The target is a putative quinol monooxygenase from Lichenihabitans.

Target sequence: MTTRPTVTLTRLIVGATAALLLAFPSLSGSALAQTANPNAPGYVVVVDYTAAPSDMPALTTLVLGVARASVLNEPGCRRFDVERPASAPDHLILFEVFDDEAAFAAHAATPHFKQFGAETAKIKATCVASPGSMLLSLQHP

Starting nanobody, numbered sequentially along the chain: QVQLQESGGGLVQPGGSLRLSCAASGSTSPIFAMGWYRQPPGKQREWVATILSESIALYADSVKGRFAISRDNAKNTVYLQMNDLKPEDTAVYYCNAITVDDDSWGQGTQVTVSS

Backbone model:
Amino acid sequence: MTTRPTVTLTRLIVGATAALLLAFPSLSGSALAQTANPNAPGYVVVVDYTAAPSDMPALTTLVLGVARASVLNEPGCRRFDVERPASAPDHLILFEVFDDEAAFAAHAATPHFKQFGAETAKIKATCVASPGSMLLSLQHP
Amino acid sequence: QVQLQESGGGLVQPGGSLRLSCAASGSTSPIFAMGWYRQPPGKQREWVATILSESIALYADSVKGRFAISRDNAKNTVYLQMNDLKPEDTAVYYCNAITVDDDSWGQGTQVTVSS
Repeated sequence: MTTRPTVTLTRLIVGATAALLLAFPSLSGSALAQTANPNAPGYVVVVDYTAAPSDMPALTTLVLGVARASVLNEPGCRRFDVERPASAPDHLILFEVFDDEAAFAAHAATPHFKQFGAETAKIKATCVASPGSMLLSLQHP
Repeated sequence: QVQLQESGGGLVQPGGSLRLSCAASGSTSPIFAMGWYRQPPGKQREWVATILSESIALYADSVKGRFAISRDNAKNTVYLQMNDLKPEDTAVYYCNAITVDDDSWGQGTQVTVSS
């Protein structure tokens, strides 16, 4: 239910200058400065999947499959970790990191994600998805 | 196959607003996601916004804070509210719908932002 309006700063190139000796310069390249930054924090989605206890082996197989396919086939999928909580073994917690919102939109359109959705619906798996931003990601050297 | 009908395009002054609508019909599978792409003059088609169910809306950086996507599942209709329109928003806007079986596209609606 939450929309995330973000004010995007757009650079406007205004070229009205009184110049006695100048031709108008060509300003190619500057308008396309918005590229994916591999050091940017990324778009995070935490997903909590659950199913009936008898369906958890099938759900696990499906989740591990989509995780592998996402990392291998989507250049914008940085990370896709899957955890089973010790105190709630009928849950799987997915920690997914994408380059940005565009990358997550592309993820939702992939054949492997669409097939995953169809298969989880058959076993009536449910989930809660919580999008967010990575504040810090460290790995021991 | 899903059929998509866009409406709401037109000519608007900078700073103005438009609301695009896209109604889906003919689907034999649930519509998983709906979204908007645009093709500016002389450029490639680019992603604008996508909505998955009613809970996750995604936006290109260039439109965040100005555009809002919403969906009426009862009508299988997606909306794009476009506020604070700028000349660089001038494009043909295409609706798409994603089902398990296929991706479907509308015919496009022209949005022109000019004084």

The structures described here are computed, and the effect of each sequence change is inferred from the predicted interface rather than measured.

The first mutant, E54Q, ranks about level with the starting nanobody. Glu54, in the binder's CDR2, has no lasting contact with the target. The neutral Gln54 just grazes the target's Cys127 and Ala129 as the binder settles a little differently. The charge of such a peripheral residue seems to matter little, and the starting sequence remains the working design.

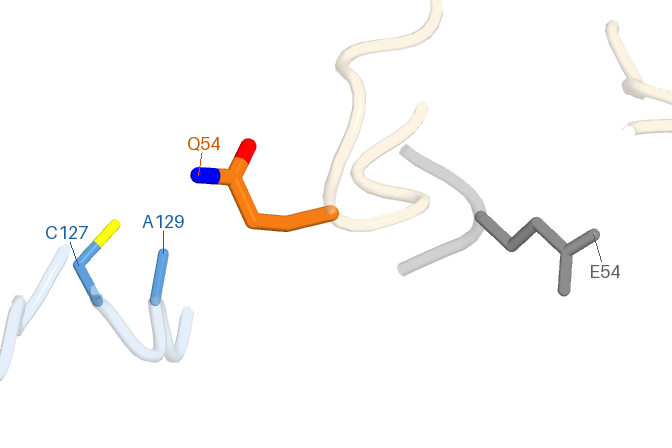
E54Q near target Cys127 and Ala129, with the old binder laid onto the new pose; the old side chain is gray, the new one orange and the target's residues blue. Throughout, dashed lines are the polar contacts of just the one model drawn; the discussion ignores those that don't recur across predictions.

With D103N, predicted affinity falls. Asp103 in the binder's CDR3 forms a salt bridge with Lys114 on a target helix, whereas the mutant cannot be placed reliably on the target. Asparagine keeps nearly the same size and shape but lacks the negative charge, so this single substitution suggests that the charge pairing helps hold CDR3 in place. Asp103 stays.

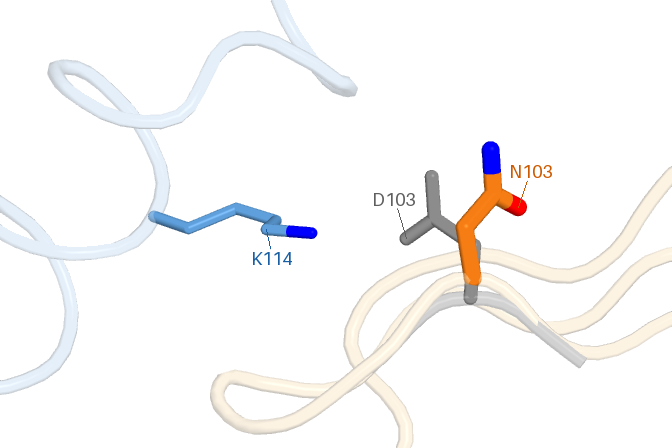
D103N beside target Lys114, with the mutant laid onto the earlier design's pose.

T50Y+E54D also ranks lower than the working design. The binder's Thr50 only brushes target Ala105, Glu54 has no regular partner, and the mutant's binding mode is uncertain. A tyrosine ring may need more room than this spot beside the helix offers, but its effect cannot be separated from that of the shorter acid at 54. Neither is kept.

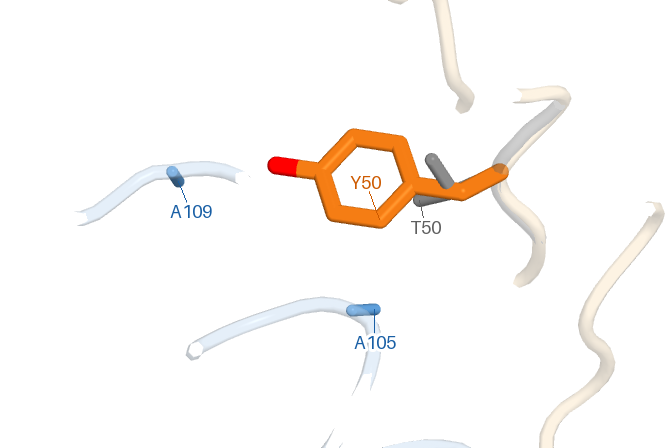
T50Y near target Ala105 and Ala109, with the mutant laid onto the earlier design's pose.

V100P is computed to be favorable. Val100 in the binder's CDR3 rests against target Ala118, while Pro100 makes only light contact with Ala118 and Lys114 in an adjusted pose. These contacts do not explain the gain. Proline restricts the backbone and may favor a loop shape that suits this helix. The mutant becomes the working design.

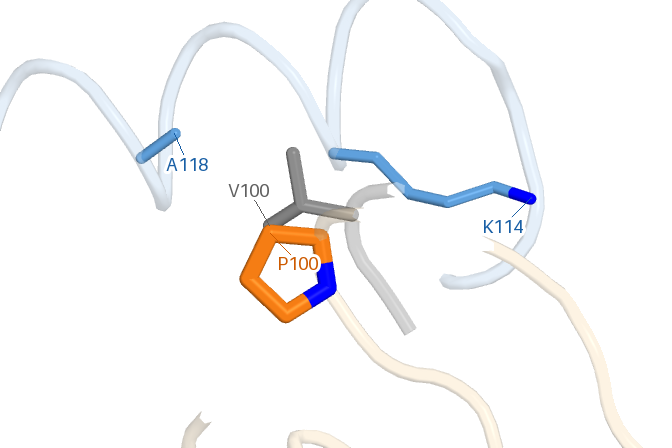
V100P with target Lys114 and Ala118.

For L58M+I98F, predicted affinity falls sharply. The binder's Leu58 in CDR2 lies against target Tyr43, Glu101, Phe104 and Ala105, and its Ile98 in CDR3 meets Ala109 and Lys114. With a longer, flexible methionine and a bulky phenylalanine in their places, no dependable complex emerges. Either could disturb a close fit, and both are discarded.

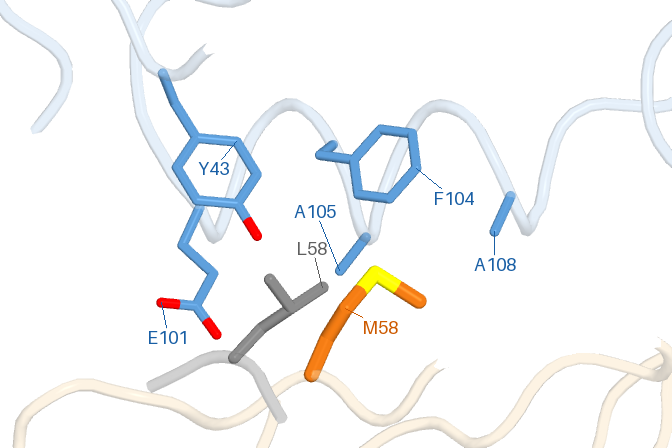
L58M among target Tyr43, Glu101, Phe104, Ala105 and Ala108.

I56A+Y59F ranks far lower than the working design, and its position on the target is unresolved. In CDR2, Ile56 leans on target Pro131, and Tyr59 makes a backbone hydrogen bond to target Glu101. Alanine removes most of the hydrophobic side chain at 56, while phenylalanine removes only a hydroxyl at 59. Lost packing is therefore a plausible cause, though neither substitution is tested alone. The pair is dropped.

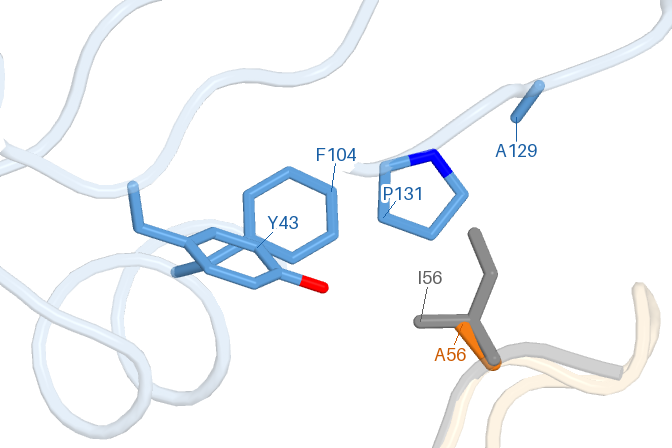
I56A near target Tyr43, Phe104, Ala129 and Pro131, with the mutant laid onto the earlier design's pose.

L58P+Y59I brings a large rise in predicted affinity. Of Leu58's target partners, Tyr43, Glu101, Phe104 and Ala105, Pro58 retains only Glu101. Ile59 preserves the backbone hydrogen bond to Glu101, which evidently does not require tyrosine.

The new contacts appear elsewhere in CDR2. The binder's Ser55 now hydrogen-bonds to the backbone of target Ala129, and Ile56 reaches target Val45 and Phe104. The pair may reshape the loop so that these neighbors fit better, more than repaying the contacts lost at 58. Both substitutions join the working design.

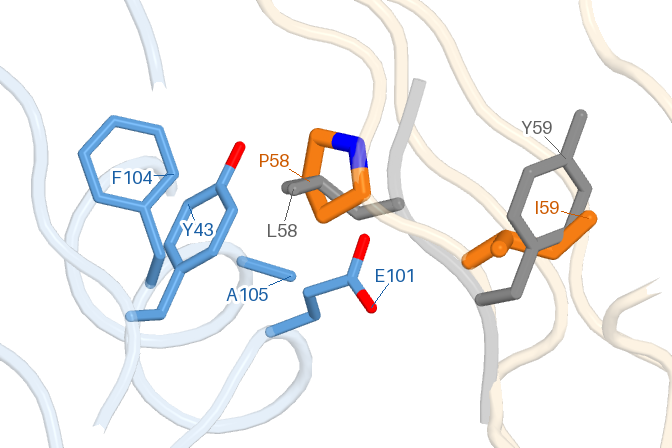
L58P+Y59I with target Tyr43, Glu101, Phe104 and Ala105.

I98L+P100L is computed to be strongly unfavorable. The binder's Ile98 at this stage spans target Ala108, Ala109 and Lys114, but Leu98 reaches only Ala109. Leu100 contacts target Ala118, as Pro100 does. Moving the side-chain branch at 98 appears to spoil the fit, and losing proline's rigidity may add to the cost. The working design is unchanged.

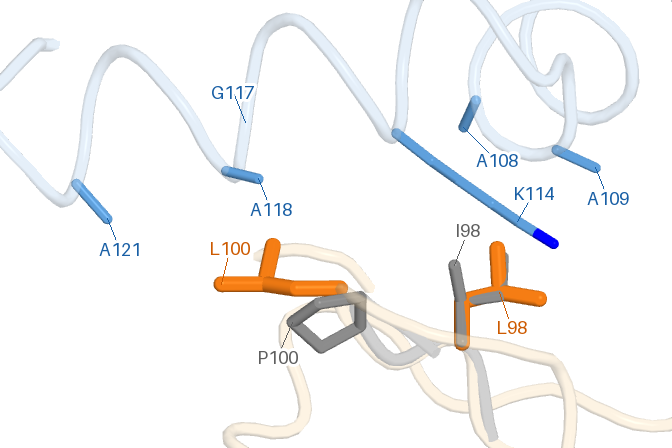
I98L+P100L with target Ala108, Ala109, Lys114, Gly117, Ala118 and Ala121, with the old binder laid onto the new pose.

The S55G+P100A mutant ranks lower. Gly55 has no hydroxyl, and the binder's hydrogen bond to the backbone of target Ala129 disappears. Ala100 only skims target Lys114 and Ala118, whereas Pro100 sits against Ala118. The binder also moves, and its Ile98 loses target Ala108. Both substitutions trim a contact and allow more backbone freedom, so either could be responsible. Ser55 and Pro100 are retained.

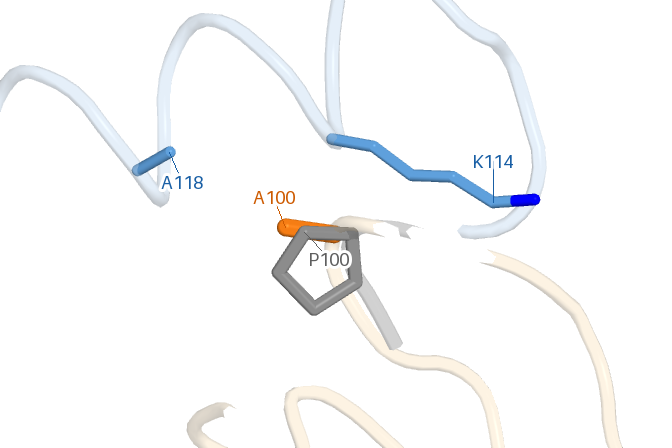
P100A beside target Lys114 and Ala118, with the old binder laid onto the new pose.

Predicted affinity rises with F32L+I56L. In the binder's CDR1, Phe32 lies over target Lys114, Gly117 and Ala118, and Leu32 exchanges the Ala118 contact for one with Phe113. In CDR2, Leu56 keeps the same target partners as Ile56: Val45, Phe104, Ala129 and Pro131. The pose adjusts, and the binder's Leu52 leaves target Ala108.

A smaller aliphatic residue at 32 may nestle against the helix more easily than a ring, although this mutant alone cannot assign the gain. Both substitutions are carried forward.

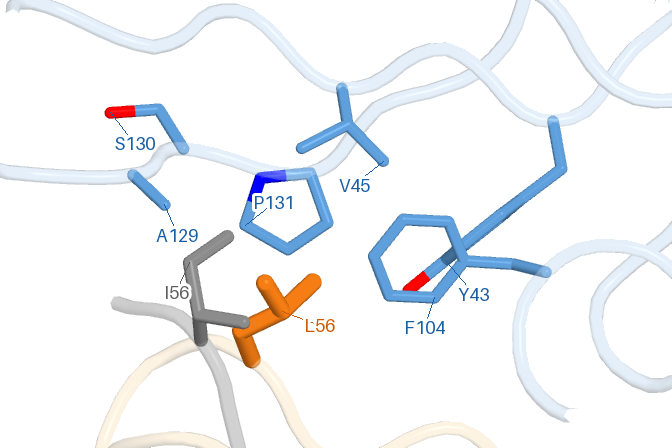
I56L among target Tyr43, Val45, Phe104, Ala129, Ser130 and Pro131.

L56I+D102F leaves predicted affinity essentially unchanged. The restored Ile56 covers the same target patch as Leu56 and adds Ser130, while the binder's residue 102 has no persistent contact as either aspartate or phenylalanine. As the binder repositions, Leu52 regains target Ala108 and Pro58 gives up a contact it had acquired with target Phe104. Leucine and isoleucine seem about equally suitable at 56, which hints that F32L supplied the previous gain. The working design keeps Leu56 and Asp102.

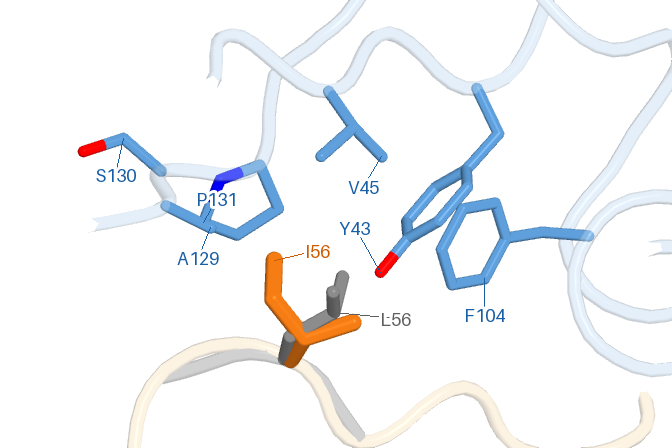
L56I among target Tyr43, Val45, Phe104, Ala129, Ser130 and Pro131, with the old binder laid onto the new pose.

T99W+D103Y ranks far lower and yields no trustworthy bound arrangement. In the binder's CDR3, Thr99 has only a glancing contact with target Lys114, while Asp103 forms the salt bridge to it. Tyrosine cannot supply that charge, consistent with the result for D103N, and tryptophan may also crowd the loop. Both are set aside.

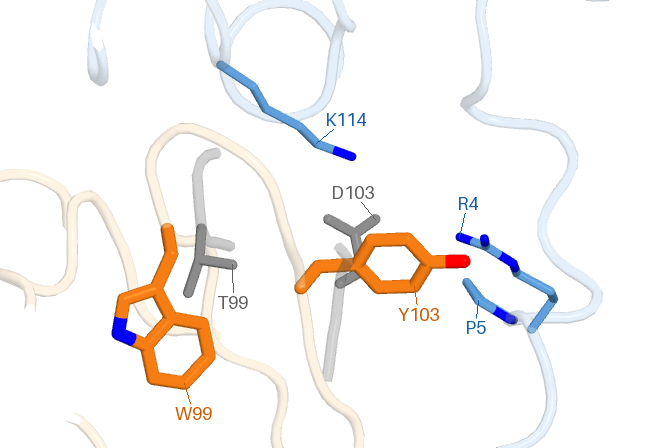
T99W+D103Y with target Arg4, Pro5 and Lys114, with the mutant laid onto the earlier design's pose.

With L52N+I98V, predicted affinity falls steeply, and the binder's placement becomes uncertain. Its Leu52 in CDR2 sits against the target's Phe104 and Phe113, an oily setting poorly suited to asparagine's polar amide. Valine shortens the side chain at 98 that reaches target Ala109 and Lys114. Hydrophobic packing probably suffers in one or both loops, and neither substitution is adopted.

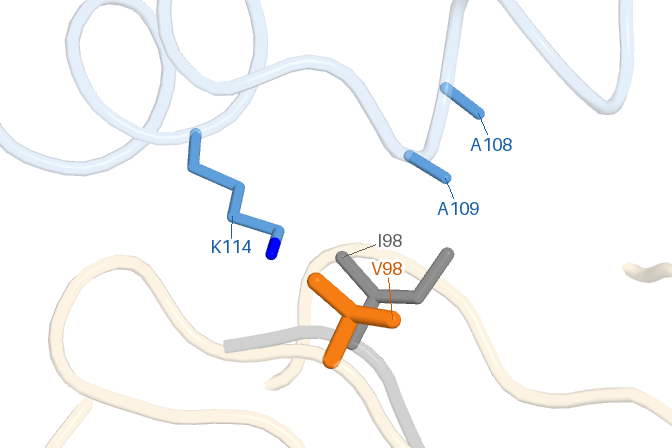
I98V near target Ala108, Ala109 and Lys114, with the mutant laid onto the earlier design's pose.

L32H+D103E is computed to be highly unfavorable. The binder's Leu32 contacts target Phe113, Lys114 and Gly117, but the more polar His32 merely brushes Gly117. The pose changes, and the binder's Leu56 loses target Ala129. Glu103 still forms the salt bridge to Lys114, so that bridge alone does not secure a good rank. The lost packing at 32 is a likely cause, though the longer acid could also displace the binder. The mutant is not kept.

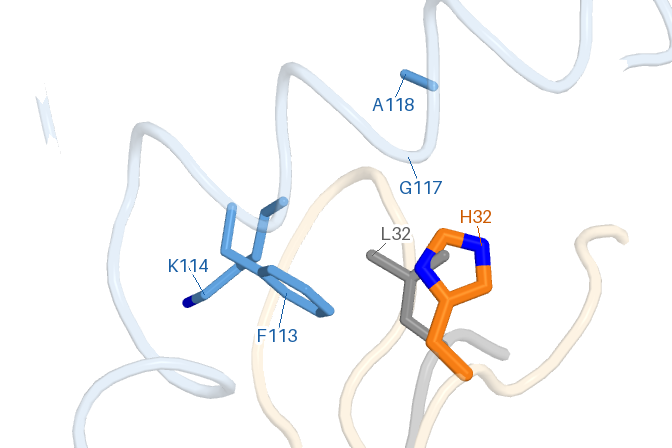
L32H with target Phe113, Lys114, Gly117 and Ala118.

The L56T+I98R mutant ranks much lower, with no well-defined complex. Threonine puts a shorter, polar side chain where the binder's Leu56 meets target Val45, Phe104, Ala129 and Pro131. Arginine brings a positive charge to where Ile98 contacts target Ala109 and the positively charged Lys114. Either mismatch could account for the result, and the working design stands.

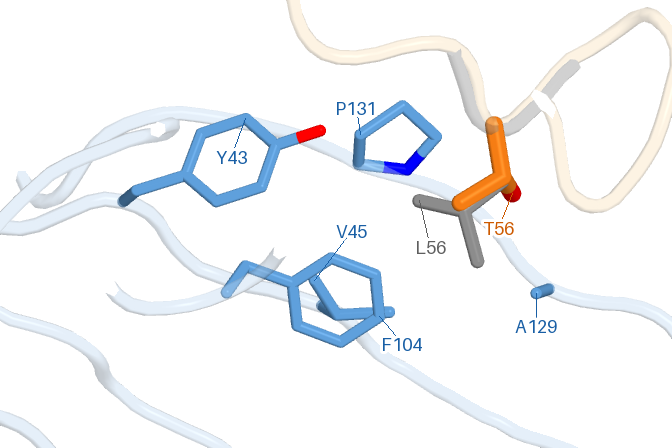
L56T near target Tyr43, Val45, Phe104, Ala129 and Pro131, with the mutant laid onto the earlier design's pose.

L52W+S55I produces a large fall in predicted affinity. The binder's Trp52 keeps Leu52's contacts with target Phe104 and Phe113 and adds Ala108. Ile55 rests on target Ser130 and Pro131 but lacks serine's hydrogen bond to the Ala129 backbone.

The binder is displaced, so that Leu32 loses target Lys114, Leu56 loses Ala129 and Ile98 loses Ala109. Its framework Asp61 also approaches the target's Asp100, which may repel it. The larger side chains seem to gain local contacts at the expense of the overall fit, and both are discarded.

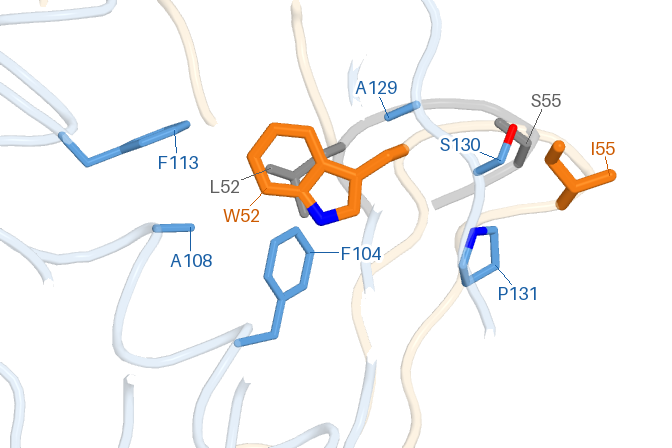
L52W+S55I with target Phe104, Ala108, Phe113, Ala129, Ser130 and Pro131.

L32Y+D102Y ranks far below the working design. Of Leu32's target partners, Phe113, Lys114 and Gly117, Tyr32 keeps only Gly117. The binder's Tyr102, like Asp102, finds no stable partner. In the altered pose, Leu56 loses target Ala129 and Pro100 loses Ala118. Since an aromatic residue at 102 was tolerated earlier, the ring at 32 is the likelier cause. Neither substitution is retained.

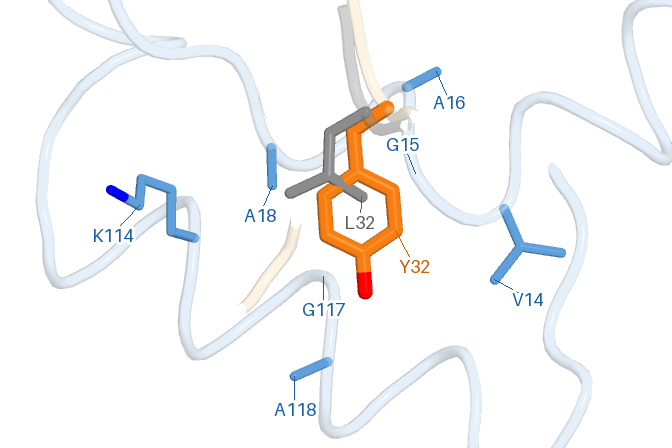
L32Y with target Val14, Gly15, Ala16, Ala18, Lys114, Gly117 and Ala118, with the old binder laid onto the new pose.

The best design overall is the working design, F32L+I56L+L58P+Y59I+V100P. It ranks far higher than the starting nanobody, and its interface is predicted with confidence.

Final sequence: QVQLQESGGGLVQPGGSLRLSCAASGSTSPILAMGWYRQPPGKQREWVATILSESLAPIADSVKGRFAISRDNAKNTVYLQMNDLKPEDTAVYYCNAITPDDDSWGQGTQVTVSS

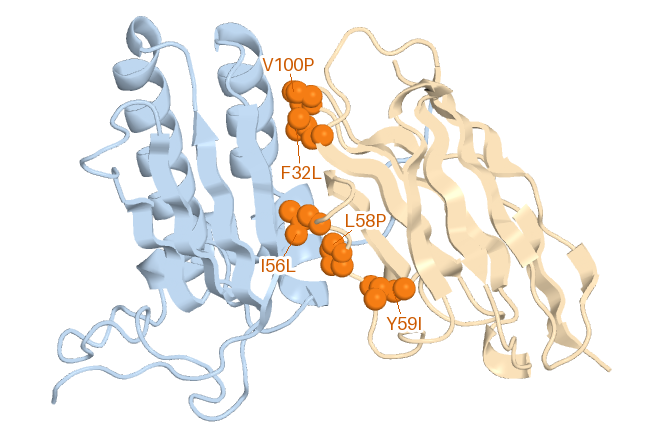
The final complex, with the target in pale blue, the binder in pale orange and the side chains that differ from the start as orange spheres.

For this target, the predictions favor medium-sized aliphatic side chains against a largely hydrophobic surface. On the binder, that means Leu32 against target Phe113, Lys114 and Gly117, Leu52 against Phe104 and Phe113, and leucine or isoleucine at 56 against Val45, Phe104, Ala129 and Pro131. Isoleucine is preferred at 98, beside target Ala109 and Lys114, although every alternative was tested alongside another substitution. Pro100 and the Pro58 and Ile59 pair are also favored, perhaps for the loop shapes they support.

Polar contacts complete the modelled interface. The binder's Ser55 bonds to the backbone of target Ala129, its Asp103 pairs with Lys114, and its framework Lys64 pairs with Glu101. Framework Trp47 covers target Glu101, Ala102 and Ala105. Neither framework residue was varied, nor was the binder's Asp61, which remains near the similarly charged Glu101.

Binder positions 54 and 102 appear to contribute little directly. The predictions argue against removing the negative charge at 103 and, less directly, against rings at 32, small or polar residues at 52, 56 and 98, and added bulk that pushes neighboring residues off the target.